# Side-chain mutations in a minibinder against a DUF4333 protein

The target was a DUF4333 domain-containing protein from Solirubrobacterales, possibly one domain of a longer chain.

Target sequence: MTTRFAVSLLAVAALGLGGCSAEVSTGKTVNTDKAEESIGASLSEQLGGTVTVTCPDDVEAKKGDTFTCDAKGSDGRTGTVNVTQKDDDGNISWKLG

The site combined a helical face, running from Lys34 to Gln46, with a strand from Ile92 to Lys95 and nearby loop residues. The 93-residue minibinder met it mainly with a β-sheet, whose fourth strand paired with the target strand.

Starting binder: DYYSRITFKAIAEFEDENGEIITYRFFIIKYKDKNGKQTFVFNARSDKDPEQIYKEVEFDASISDEEAIEKIIEEFAKEYGFKSFTIKSIEKV

In silico complex, binder last:
């Protein structure tokens, strides 16, 4: 006597890729005070006049992360500095947008 | 007054692995030495790309300005895989 019993239970098997990946924080921040000063000075040299750059505080140094800074010229023009982090040590690339 | 530090401009030509020449202009700020260290910050711009490279570097405070700038350019060549370089000018601004 064969008992017909279909039990559909969807069991999600653990993939075996469940190893915990602890991300180690470097604790470093981008030195945005120096970045503001030097980017502002570079833009002032390239464009003339005085350009003041203001970047966010407390930016974690993390390769591949981005942030923006505000640029304001003494003539009243404004712009955005687009920043990409090149490493975990506060080295960046930037472009006036 | 964020321009109170000593500033330099440098121009260097770099040869890539294909023999192509790329010119970079360096705008360099020397900060006051601290704890026996001399800090420089630079922004490097190529003549072909508006994107600039920012880096902070430290040297022993005994380094001369010319030697520091030459080392900055040399390390830049190594970091970006250029096979050779020629310093065209260094000037105090």

All structures and effects were computed, and none was confirmed by experiment. Every mutation was in the binder. Each variant was built on, and compared with, the best design so far, termed the reference.

## 1. Phe27 to Met and Pro50 to His

Predicted affinity for the Met27/His50 variant stayed about the same. On binder strand 2, Phe27 had rested against target Ala41, Ser42 and Glu45, and Met kept all but Ser42. In a binder loop, Pro50 had packed against target Lys95, whereas His only grazed it and Trp94. New contacts elsewhere may have offset these losses. The starting design remained the reference.

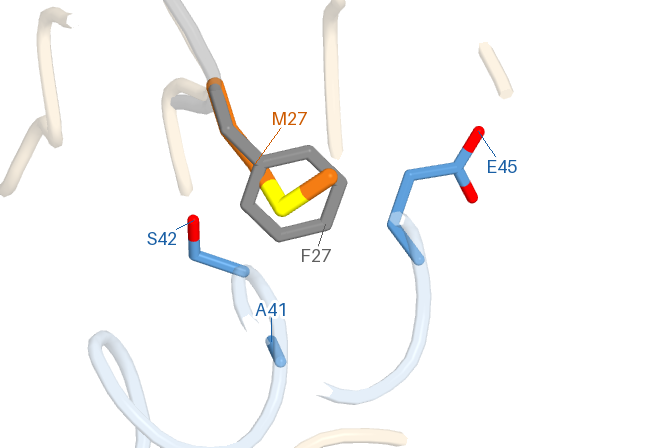
Phe27 to Met beside target Ala41, Ser42 and Glu45, with the old side chain gray, the new one orange and target residues blue. Dashes in these pictures mark polar contacts in a single prediction; the description keeps to bonds found in a majority of the models.

## 2. Tyr2 to Lys and Ile53 to Val

One would expect the Lys2/Val53 variant to bind more weakly than the reference. Neither residue at loop position 2 contacted the target consistently. On strand 4, Ile53 had brushed target Ile92 and Ser93, and the shorter Val reached only Ile92. These marginal contacts did not explain the decline, and both mutations were dropped.

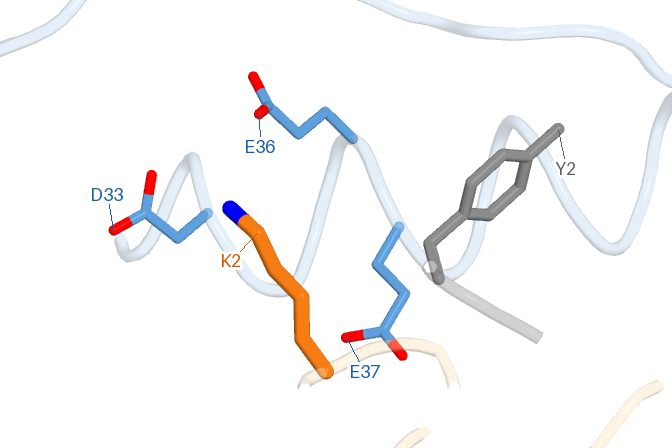
Tyr2 to Lys, with target Asp33, Glu36 and Glu37.

## 3. Ile53 to Asn

With Ile53 changed to Asn, binding was presumably reduced. The amide formed a hydrogen bond to target Lys86, but binder Glu51 lost its hydrogen bond and packing with target Ser93. Ile favors strand geometry far more than Asn does, so it may have supported the pairing edge despite its minimal target contact. Ile53 was retained.

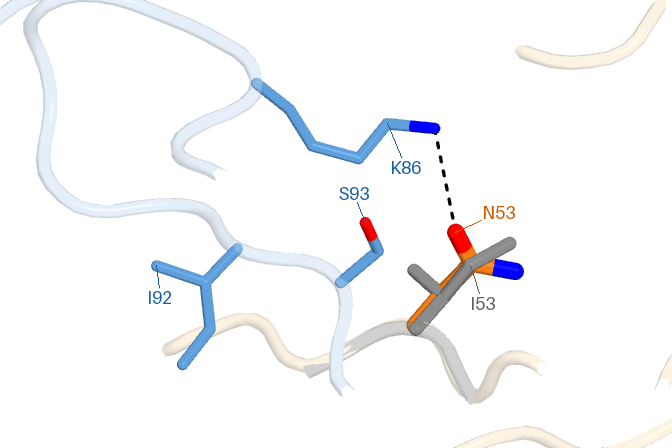
Ile53 to Asn, with target Lys86, Ile92 and Ser93.

## 4. Tyr2 to Phe

Predicted affinity for the Phe2 variant was essentially unchanged. The binder settled into a different pose, but neither ring engaged the target steadily, so the Tyr hydroxyl appeared dispensable. The reference stood.

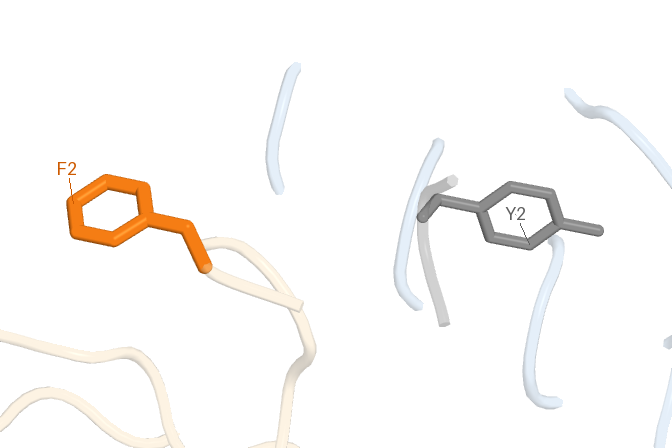
Tyr2 to Phe, with no target residue close enough to be drawn.

## 5. Phe27 to Thr and Glu56 to Tyr

The Thr27/Tyr56 variant would be expected to bind less tightly than the reference. Thr27 exchanged broad packing on the target helix for a hydrogen bond to its Glu45. On strand 4, Tyr56 lay against target Lys34 as Glu had, but without the complementary charge. The pose also moved. Either mutation could have been responsible, and neither was kept.

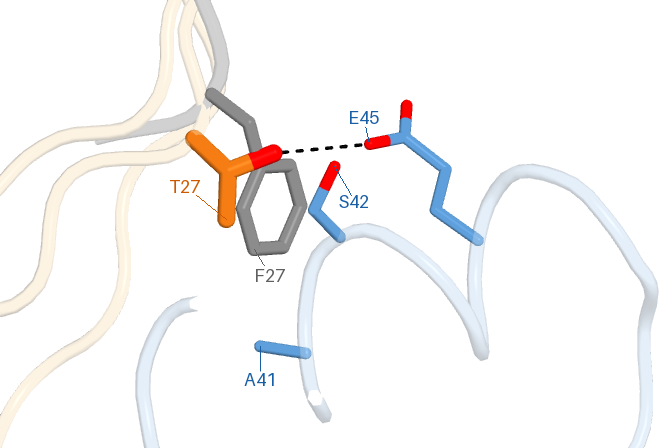
Phe27 to Thr, with target Ala41, Ser42 and Glu45.

## 6. Phe27 to Tyr

With Tyr in place of Phe27, binding was presumably maintained. The ring still covered target Ala41, Ser42 and Glu45, and the added hydroxyl found no hydrogen-bond partner on the target. Phe27 stayed in the reference.

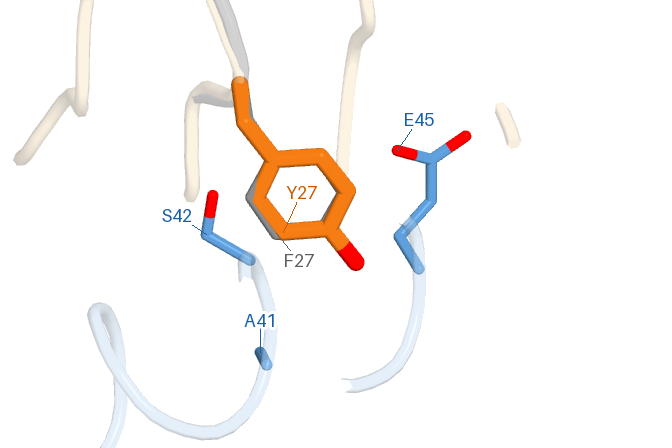
Phe27 to Tyr, with target Ala41, Ser42 and Glu45.

## 7. Pro50 to Asp

Predicted affinity for the Asp50 variant went up. Asp packed against target Lys95, as Pro had, and the pose shifted. A carboxylate suits a neighboring lysine, but no salt bridge was seen at this stage. Removing the rigid proline might also have let the loop settle differently. This variant became the reference.

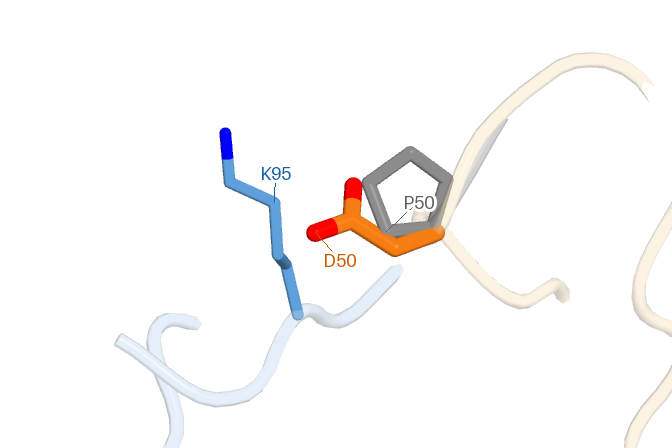
Pro50 to Asp, with target Lys95.

## 8. Asp50 to Arg

One would expect the Arg50 variant to bind about as tightly as the reference. Arg also lay against target Lys95. Tolerance of the reversed charge argued against electrostatic attraction as the main source of the preceding gain. Asp50 was retained.

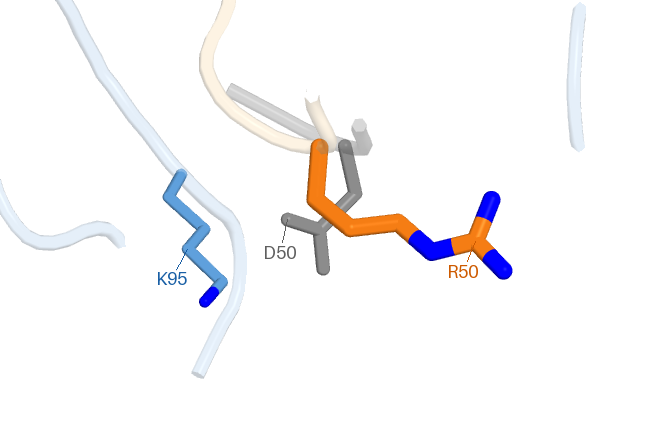
Asp50 to Arg, with target Lys95.

## 9. Tyr2 to Met

With Tyr2 mutated to Met, binding was presumably preserved. The pose changed, but the flexible Met, like the ring it replaced, made no lasting target contact. This suggested that position 2 lay outside the working interface, and Tyr was kept.

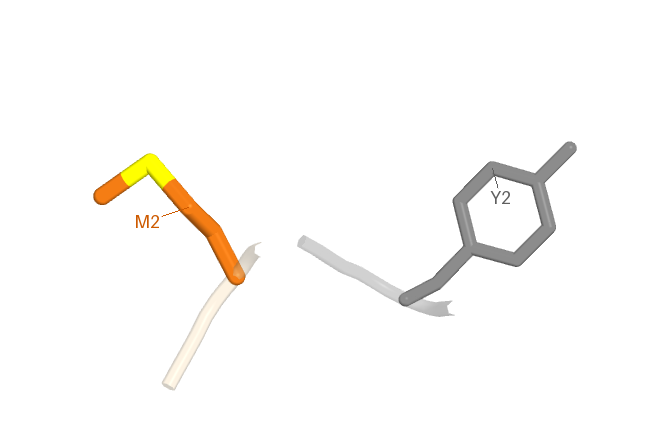
Tyr2 to Met, with no target residue near enough to appear.

## 10. Glu51 to Arg

Predicted affinity for the Arg51 variant remained about level. Glu51, in the loop before strand 4, had touched and hydrogen-bonded to target Ser93. The longer Arg bonded to target Thr84 and Ser93, including the latter's backbone, and packed along Ser93, Trp94 and Lys95. The cost of ordering and desolvating it may have cancelled these additions. The reference was unchanged.

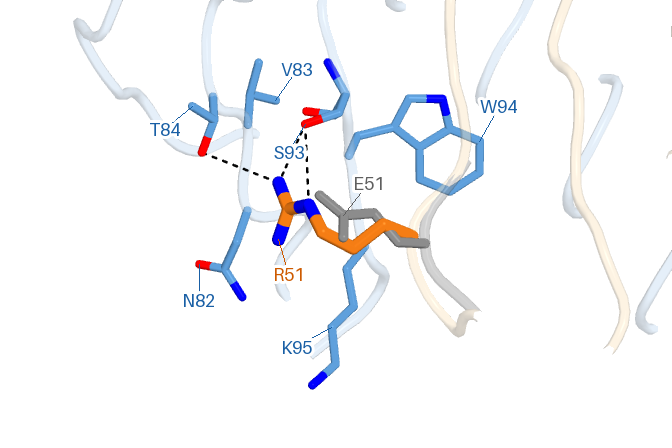
Glu51 to Arg, with target Asn82, Val83, Thr84, Ser93, Trp94 and Lys95.

## 11. Tyr31 to Asn

The Asn31 variant would be expected to hold the target more weakly than the reference. Tyr31, on strand 2, had packed against target Lys34 and Glu37 and hydrogen-bonded to Glu37. Asn scarcely reached Lys34, and binder Val41 and Tyr54 also lost contact with that lysine. The long aromatic side chain probably held this cluster together, and it was retained.

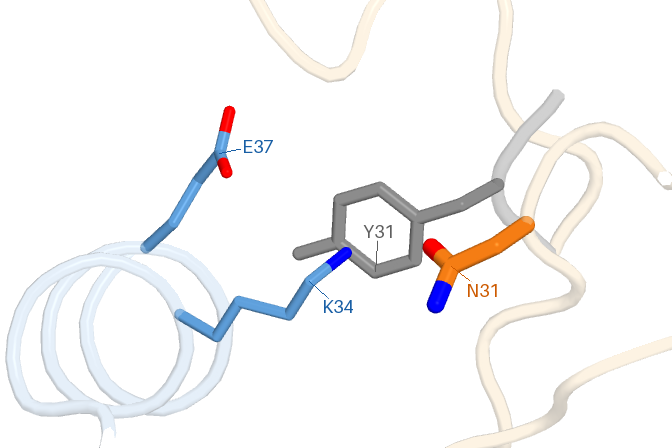
Tyr31 to Asn, with target Lys34 and Glu37.

## 12. Glu56 to Pro

With Pro substituted for Glu56, binding was presumably weakened. Glu had lain against target Lys34, whereas Pro only skimmed target Gly90 and Asn91. The pose moved, and binder Val41 also left Lys34. Proline lacks both the negative charge and the backbone NH, and may have distorted strand 4. The mutation was discarded.

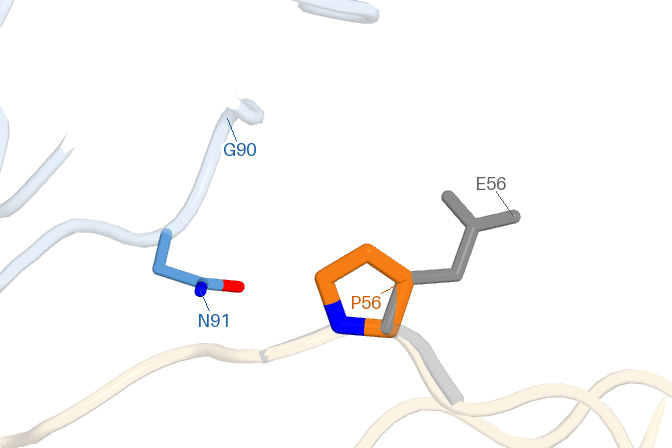
Glu56 to Pro, with target Gly90 and Asn91.

## 13. Glu56 to Phe

Predicted affinity for the Phe56 variant fell sharply. In an altered pose, Phe still packed against target Lys34 and also reached target Glu23, so contact alone seemed insufficient. Tyr, Pro and Phe had each removed the acid beside Lys34, suggesting that its charge mattered, although no salt bridge was seen. Glu56 was kept.

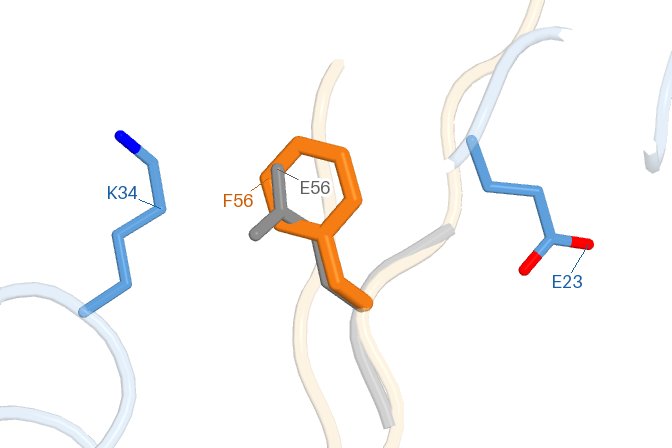
Glu56 to Phe, with target Glu23 and Lys34.

## 14. Arg45 to Trp and Gln52 to Asn

One would expect the Trp45/Asn52 variant to bind more tightly than the reference. On strand 3, Arg45 had hardly reached target Gln46, whereas the broad indole packed against it. On strand 4, Asn52 preserved the hydrogen bond that Gln had made to target Gln46, along with the packing and backbone pairing with target Trp94. It also added a bond to the Trp94 backbone. Binder Tyr54 lost contact with target Lys34. The two contributions could not be separated, and both mutations entered the reference.

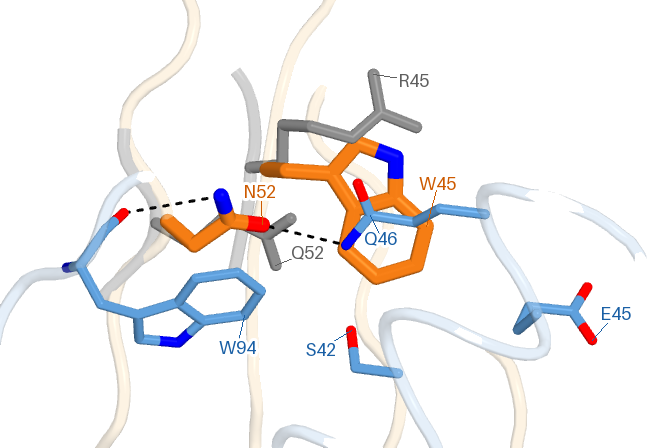
Gln52 to Asn and Arg45 to Trp, with target Ser42, Glu45, Gln46 and Trp94.

## 15. Asn52 to Leu

With Asn52 replaced by Leu, binding was presumably much reduced. Backbone pairing and packing with target Trp94 survived, but the side-chain hydrogen bonds to target Gln46 and the Trp94 backbone disappeared. Binder Asn43 also lost a bond to target Ser38. Because Leu is close to Asn in size, the result pointed to a need for polar bonding here. Asn52 was retained.

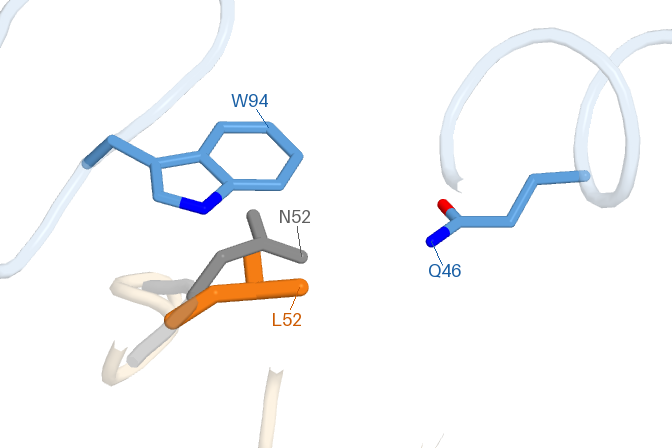
Asn52 to Leu, with target Gln46 and Trp94.

## 16. Phe27 to Leu

Predicted affinity for the Leu27 variant rose. Leu packed against target Ala41 and Glu45 without touching Ser42, and binder Tyr54 regained target Lys34. A compact hydrophobic side chain may have seated the helix better. Met had made the same direct contacts without a gain, though alongside His50 in an earlier design, so contacts alone did not settle the cause. Leu27 was carried forward.

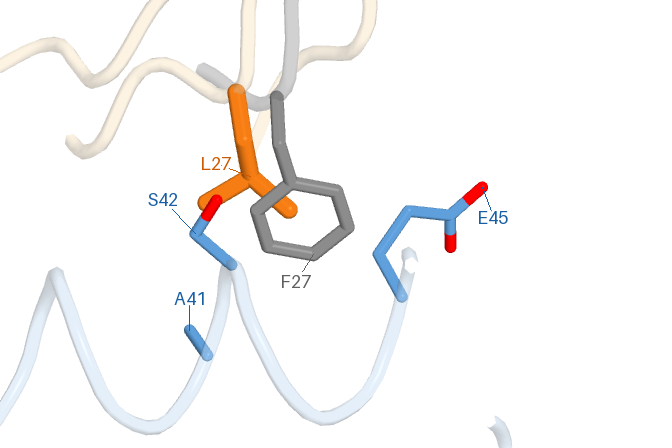
Phe27 to Leu, with target Ala41, Ser42 and Glu45.

## Final design and target preferences

The best design carried Leu27, Trp45, Asp50 and Asn52. It was predicted to bind far better than the starting design, with a confidently modelled interface.

Final binder: DYYSRITFKAIAEFEDENGEIITYRFLIIKYKDKNGKQTFVFNAWSDKDDENIYKEVEFDASISDEEAIEKIIEEFAKEYGFKSFTIKSIEKV

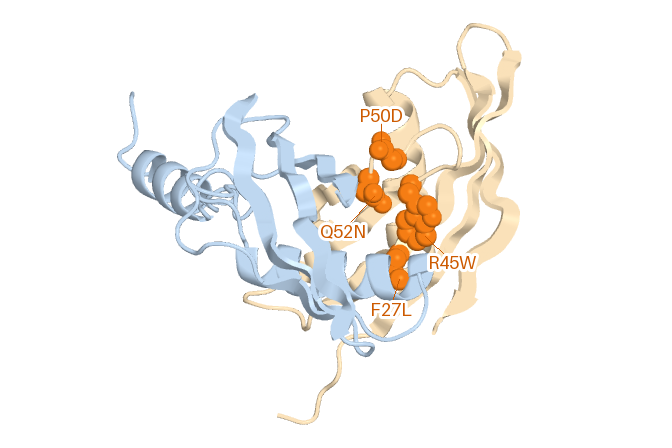
The final complex, with the target pale blue, the binder pale orange and side chains that differ from the start as orange spheres.

Along the target strand, the predictions favored backbone pairing of binder positions 52 and 54 with target Trp94 and Ile92. Position 52 called for an amide bonding to target Gln46, with Ile beside it at 53. Asp outperformed Pro at position 50 and formed a salt bridge with target Lys95 in the final model, although Arg had served about equally well.

On the target helix, the predictions favored binder Tyr31 and Glu56 around Lys34, and a hydrophobic residue at 27, preferably Leu, against Ala41 and Glu45. Binder Trp45 covered target Glu45 and Gln46, but was tested only with Asn52. Several unvaried binder residues completed the interface: Arg5 and Lys9 formed salt bridges with target Glu37 and Glu45, and Asn43 hydrogen-bonded to target Ser38 and Trp94.

The predictions disfavored Leu at binder position 52, aromatic residues or Pro at 56, and Asn at 31 or 53. Substitutions at position 2 and additional contacts from position 51 offered no predicted benefit.